Biochemist: How does a minibinder grip a site made mostly of β-strands, where backbone groups need hydrogen-bond partners and greasy side chains sit among charged ones? The target is the S-Ena type endospore appendage from Bacillaceae.

Target sequence: MTKLVNHNKCSCNYHKTGPKKQDCFIKDEICGNFTMNCGCKDDVWTSPSFPVSGSITVFYESGCAGTLLVNIFSGINKIDTLMIPLACEGKNGNSKSITLKNFNRLEICCLGNCHDKCKACIGRFCLNINYRCM

Starting binder: GPRIRIDYLRIKREVSPRDDDGNPIRMPIDIEARRDKGGKTNYHVTVSIYDADGELLRSVEFSFSIKSSRSISVADVQELADALAREFLR

Structural biologist: The starting binder, our first reference, pairs a strand with the target's backbone, flanked by a loop and a helix. All structures and affinity effects here are predictions from modelled interfaces, not measurements.

Biochemist: Take binder tyrosine 8 to phenylalanine and valine 74 to tyrosine. Tyr8 makes backbone bonds with target Asn33; helix residue Val74 rests on target Ile30 and Trp45.

Structural biologist: The pair is expected to reduce affinity. Phe8 keeps those bonds and Tyr74 reaches target Asp28, but binder Ile4, Ile6 and Gln78 lose packing, perhaps because the ring crowds the interface.

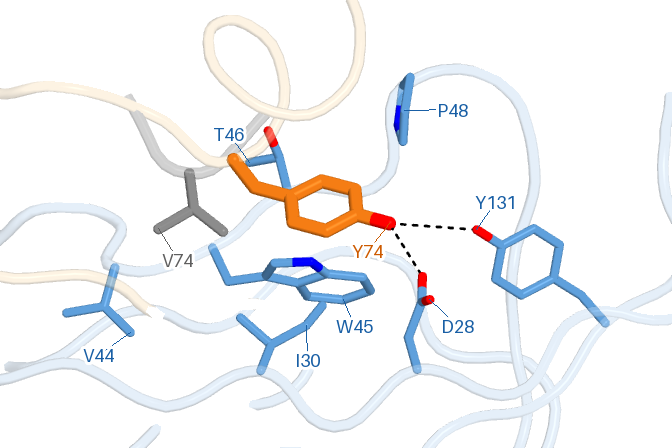
Valine 74 to tyrosine near target Asp28, Ile30 and Trp45, with the old side chain gray, the new orange and the target blue. Here and below, any dashes link polar atoms that lie close in one sampled model; the description keeps to bonds found in a majority of the models.

Biochemist: And arginine 3 to leucine with leucine 9 to methionine? Arg3, in the loop, salt-bridges target Asp42 and pairs backbones with target Asn37. Leu9 grazes target Ile30.

Structural biologist: Affinity is expected to fall. Met9 packs against Ile30, but Leu3 loses both polar links; the missing backbone bond may matter.

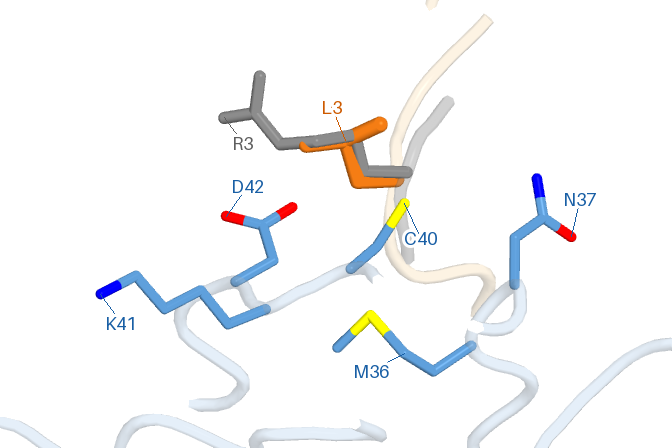
Arginine 3 to leucine beside target Asn37, Cys40 and Asp42.

Biochemist: What about proline 2 to phenylalanine and leucine 9 to tyrosine? Pro2 only brushes target Asn37, and Leu9 target Ile30 and Phe125.

Structural biologist: A large reduction in affinity is expected. Tyr9 settles on Ile30 and Phe125, but the binder shifts and its Ile6 leaves Phe125, suggesting too much bulk.

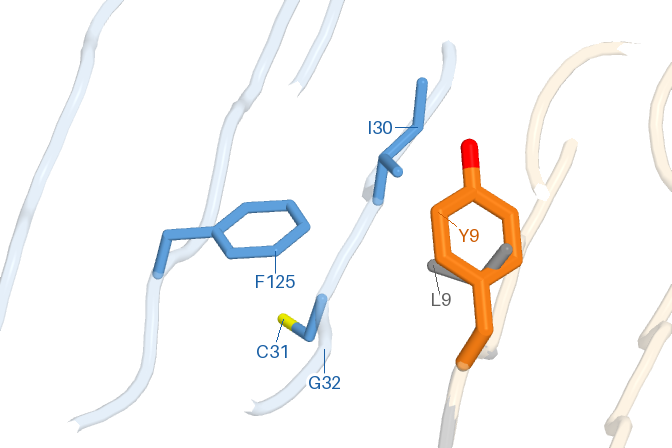
Leucine 9 to tyrosine near target Ile30 and Phe125.

Biochemist: Arginine 18 to phenylalanine? This strand residue hardly reaches target Asp23.

Structural biologist: Expected affinity is about unchanged. Phe18 lies against target Asp23 and Cys24, probably too peripheral to matter, and we keep the starting design.

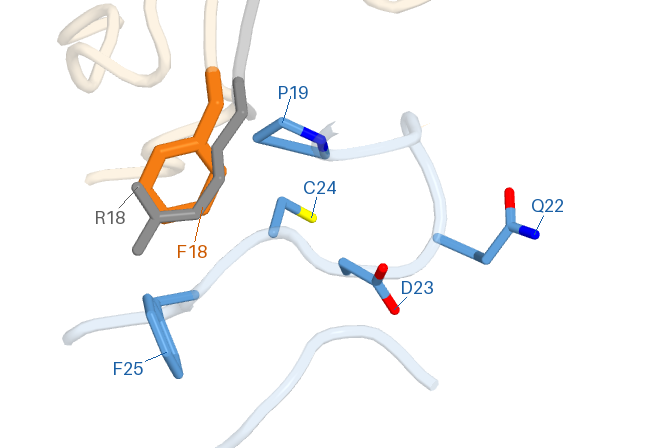
Arginine 18 to phenylalanine beside target Asp23 and Cys24.

Biochemist: Consider arginine 13 to glutamate and glutamate 14 to arginine. Arg13 packs against target Ile26, salt-bridges Asp28 and hydrogen-bonds Tyr131; Glu14 pairs backbones with target Lys27.

Structural biologist: This swap is expected to reduce affinity sharply. Those bonds vanish and the binder moves. Plausibly Asp28 repels Glu13, while Lys27 disfavors Arg14.

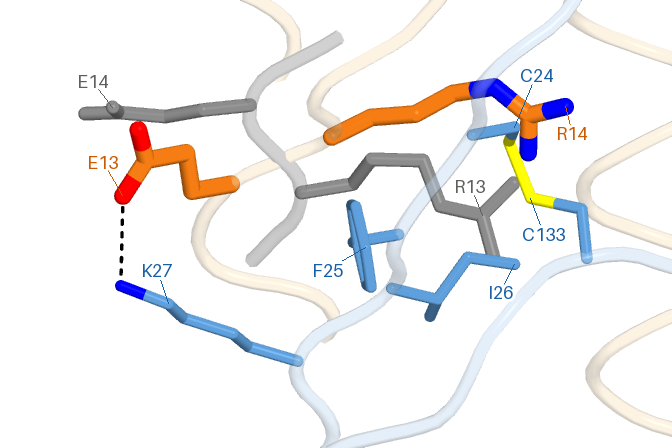
Arginine 13 to glutamate and glutamate 14 to arginine near target Ile26 and Lys27, with the old binder overlaid on the new pose.

Biochemist: What of valine 74 to leucine alone, where Val74 meets target Ile30 and Trp45?

Structural biologist: It is expected to reduce affinity. The binder shifts, Leu74 meets target Val44 and Phe125 instead, and binder Gln78 loses packing. Space here seems limited.

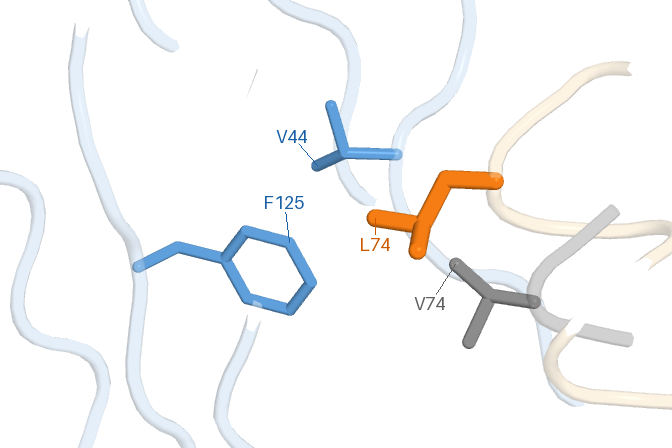
Valine 74 to leucine near target Val44 and Phe125, with the old binder overlaid.

Biochemist: Isoleucine 4 to serine, plus alanine 75 to tyrosine? Ile4 nestles among target Phe34, Met36, Asp42 and Val44; Ala75 skims target Pro48.

Structural biologist: Lower affinity is expected. Ser4 hydrogen-bonds Asp42 but abandons Phe34 and Val44, likely leaving that greasy patch underfilled. Tyr75 takes over Pro48 from binder Gln78 and Glu79.

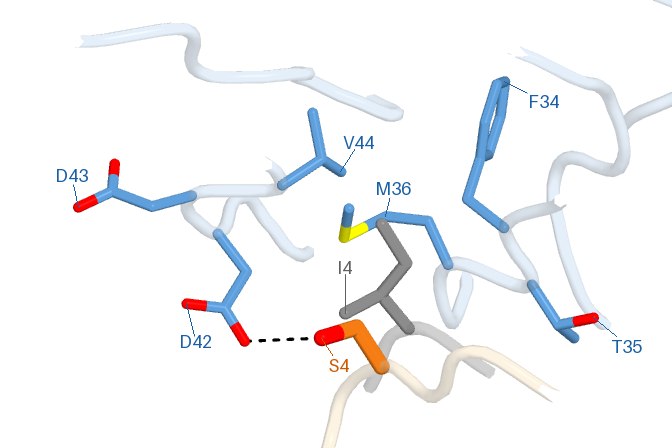
Isoleucine 4 to serine among target Phe34, Met36, Asp42 and Val44.

Biochemist: How about isoleucine 6 to valine and arginine 18 to histidine? Ile6 leans on target Phe125, while Arg18 makes little contact.

Structural biologist: Together they are expected to reduce affinity. His18 merely grazes target Gln22, and Val6, a carbon shorter, misses Phe125, the likelier cost.

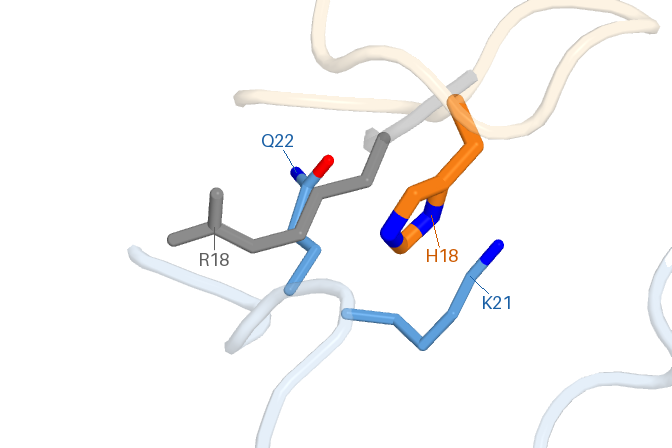
Arginine 18 to histidine near target Lys21 and Gln22, with the old binder overlaid.

Biochemist: Isoleucine 4 to leucine and serine 16 to phenylalanine? Ile4 occupies the target's Phe34 and Met36 patch; Ser16 pairs backbones with target Phe25.

Structural biologist: These are expected to enhance affinity, and the design becomes the reference. Leu4 still covers Phe34 and Met36, while Phe16 adds packing on target Phe25 and Lys27. Either could improve the nonpolar fit.

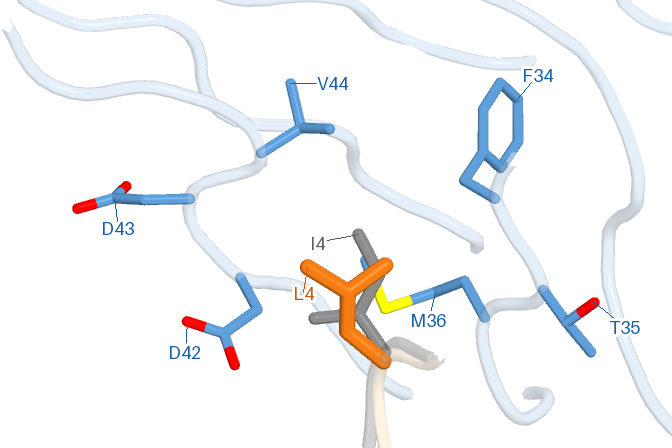
Isoleucine 4 to leucine near target Phe34 and Met36.

Biochemist: Now leucine 4 to glutamine and arginine 13 to histidine. Leu4 sits in that patch, and Arg13 holds target Asp28 and Tyr131.

Structural biologist: Expected affinity drops steeply, and the binder shifts. Gln4 bonds to target Asp43's backbone but leaves Phe34. His13, shorter and mostly neutral, hydrogen-bonds Asp28 without the salt bridge or the Tyr131 bond. Both probably contribute.

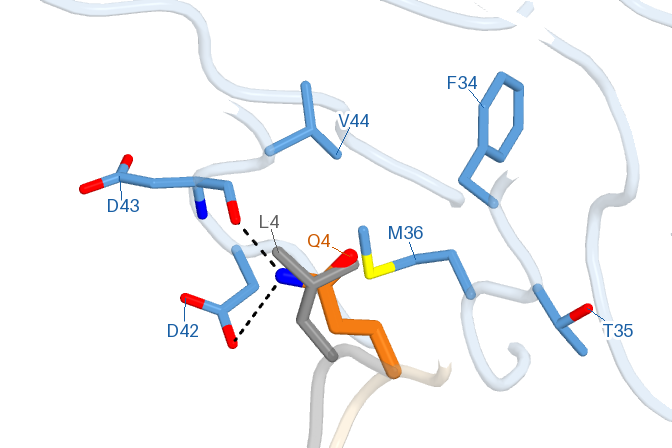
Leucine 4 to glutamine near target Phe34, Met36 and Asp43.

Biochemist: Lysine 12 to proline with leucine 89 to proline? Lys12 pairs backbones with target Glu29; Leu89, in the helix, has no steady target contact.

Structural biologist: Affinity is expected to fall greatly, and no reliable binding arrangement emerges. Proline lacks the amide hydrogen that strands and helices use, so either substitution could be disruptive.

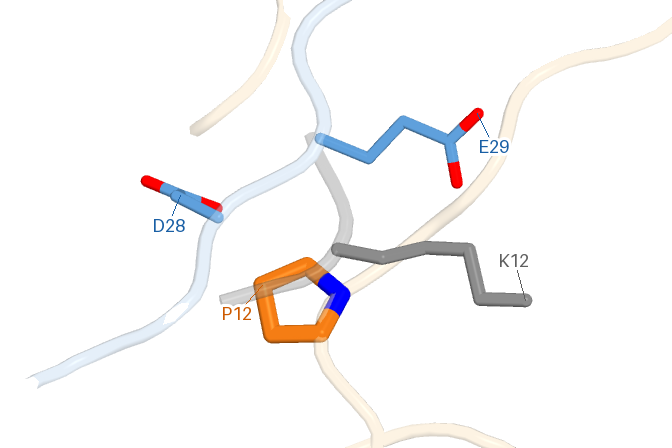
Lysine 12 to proline beside target Asp28 and Glu29.

Biochemist: Arginine 3 to valine and proline 17 to alanine? Arg3 engages target Asn37, Cys40 and Asp42; Pro17 has no consistent partner.

Structural biologist: This design is expected to enhance affinity and replaces the reference. Val3 gives up the salt bridge but, unlike Leu3, keeps the Asn37 backbone bond. Ala17 meets target Cys24, and removing proline may relax the strand.

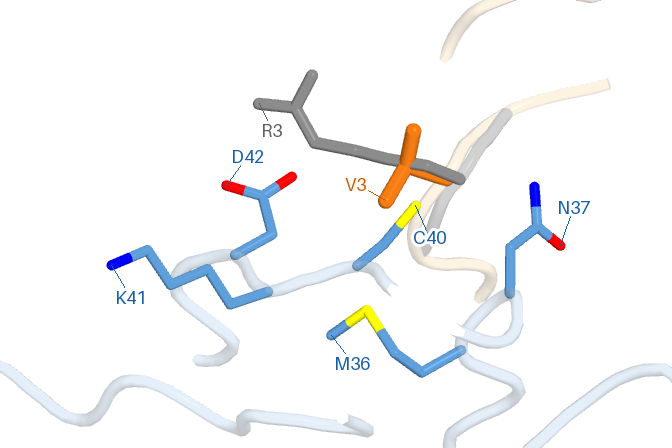
Arginine 3 to valine beside target Asn37, Cys40 and Asp42.

Biochemist: Next, arginine 5 to phenylalanine and isoleucine 6 to leucine. Arg5 pairs with and lies against target Thr35; Ile6 touches target Phe125.

Structural biologist: Much lower affinity is expected. Phe5 keeps only the backbone bond, and Leu6 trades Phe125 for target Phe34, which binder Leu4 loses. The loop may depend on side-chain shape as well as greasiness.

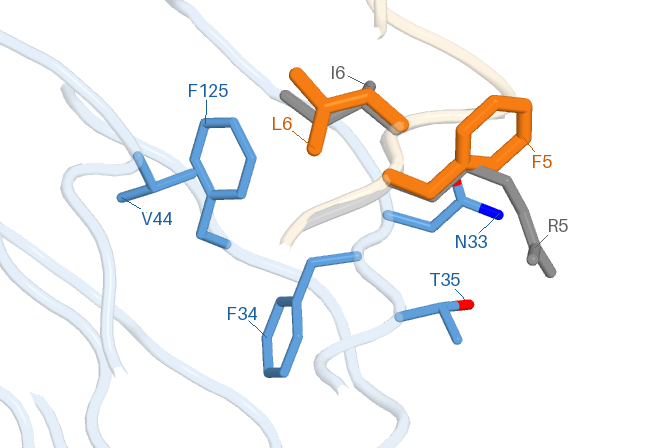
Arginine 5 to phenylalanine and isoleucine 6 to leucine near target Phe34, Thr35 and Phe125.

Biochemist: Alanine 75 to threonine and glutamine 78 to isoleucine? Both touch target Pro48; Gln78 also meets target Ile30 and hydrogen-bonds Asp28 and Trp45.

Structural biologist: The substitutions are expected to reduce affinity. Both new residues make only glancing contact, and isoleucine cannot supply the amide's hydrogen bonds, which probably loosens the helix's grip.

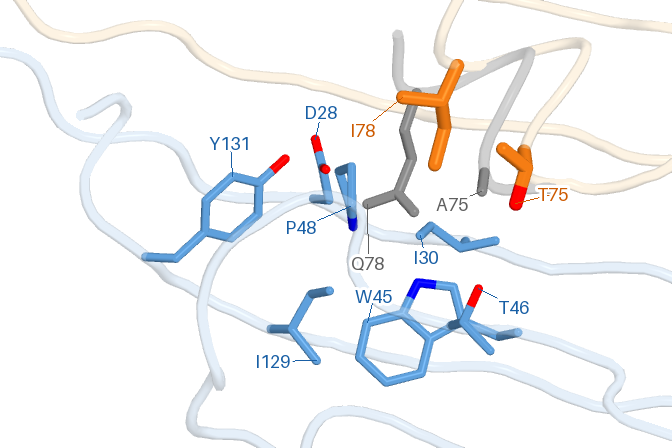
Glutamine 78 to isoleucine and alanine 75 to threonine near target Asp28, Trp45 and Pro48.

Biochemist: What about valine 3 to threonine and arginine 5 to glutamine, whose backbones pair with target Asn37 and Thr35?

Structural biologist: No real change in affinity is expected, so the reference stays. Both backbone bonds survive, and threonine, shaped like valine, retains its contact with target Cys40.

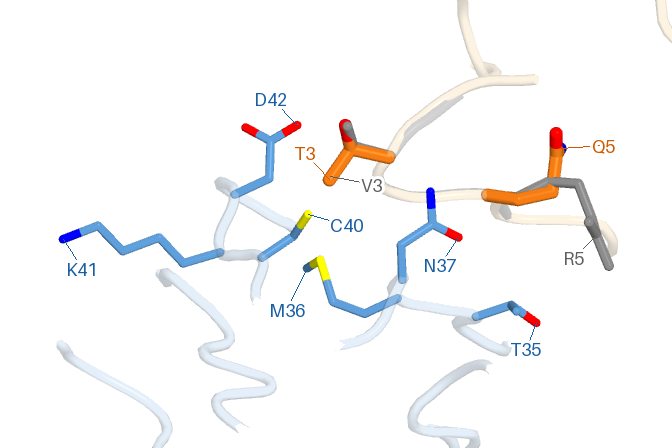
Valine 3 to threonine and arginine 5 to glutamine near target Thr35, Asn37 and Cys40.

Biochemist: Binder asparagine 42 to histidine? It lies on another strand, without lasting target contact.

Structural biologist: That is expected to enhance affinity, giving a new reference. His42 has no steady partner either. Binder Val3 and Val15 gain packing while Val74 loses some, so the contacts offer no clear explanation.

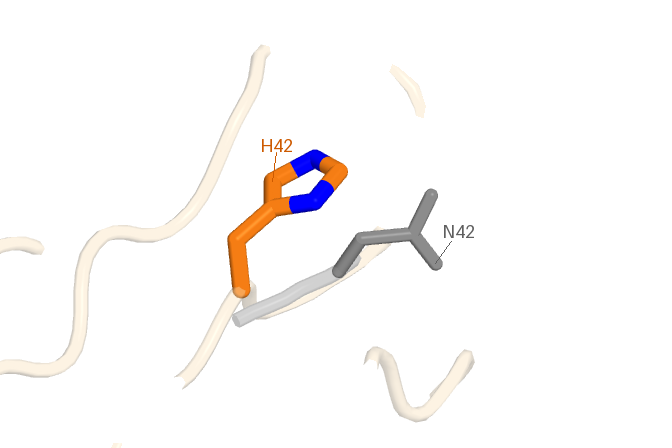
Asparagine 42 to histidine, with the old binder overlaid and no target residue close enough to draw.

Biochemist: Valine 15 to methionine, where Val15 rests on target Ile26?

Structural biologist: Affinity is expected to hold about level. Met15 keeps Ile26 and reaches target Cys24, apparently to little benefit, so Val15 remains.

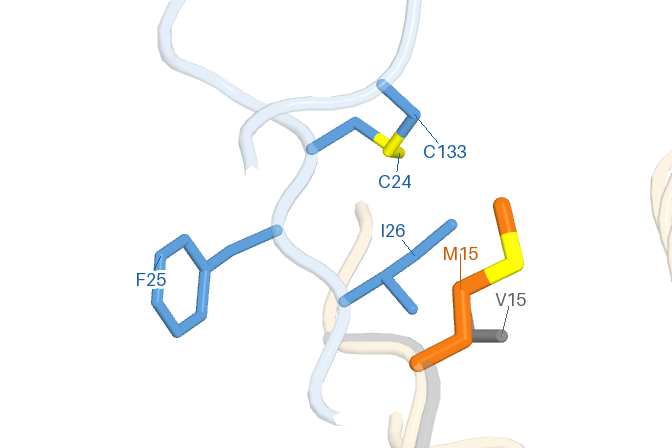
Valine 15 to methionine near target Cys24 and Ile26.

Biochemist: Glutamate 14 to aspartate and phenylalanine 16 to leucine? They pair backbones with target Lys27 and Phe25, respectively, and Phe16 packs against both.

Structural biologist: Expected affinity stays much the same, as does the reference. The ring's packing goes but both backbone bonds persist, suggesting that pairing matters more here.

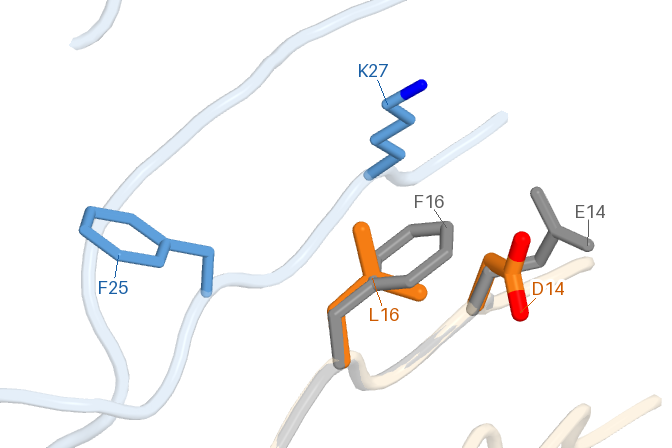
Phenylalanine 16 to leucine and glutamate 14 to aspartate near target Phe25 and Lys27, with the old binder overlaid.

Biochemist: Which design comes out best?

Structural biologist: The one carrying Val3, Leu4, Phe16, Ala17 and His42. Its interface is confidently predicted, and its expected affinity is far above the start's.

Final binder: GPVLRIDYLRIKREVFARDDDGNPIRMPIDIEARRDKGGKTHYHVTVSIYDADGELLRSVEFSFSIKSSRSISVADVQELADALAREFLR

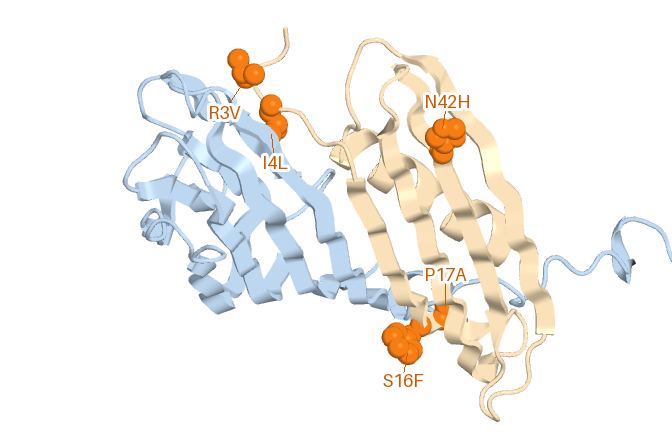
The final complex, with the target pale blue, the binder pale orange and the substituted side chains as orange spheres.

Biochemist: So what does this target want?

Structural biologist: The predictions favor unbroken backbone pairing from binder positions 3 to 16, along the target stretch from Asn37 to Phe25. They favor a compact, branched residue at 3, leucine or isoleucine at 4 against target Phe34 and Met36, isoleucine at 6 against target Phe125, and arginine at 13 for target Asp28 and Tyr131. In the helix, they favor small residues at 74 and 75 and glutamine at 78. Positions 15, 16 and 18 look more tolerant. They disfavor proline within the paired strand, polar residues at 4, bulk at 9 and reversed charges at 13 and 14. Most substitutions come in pairs, however, so these individual preferences are largely inferences.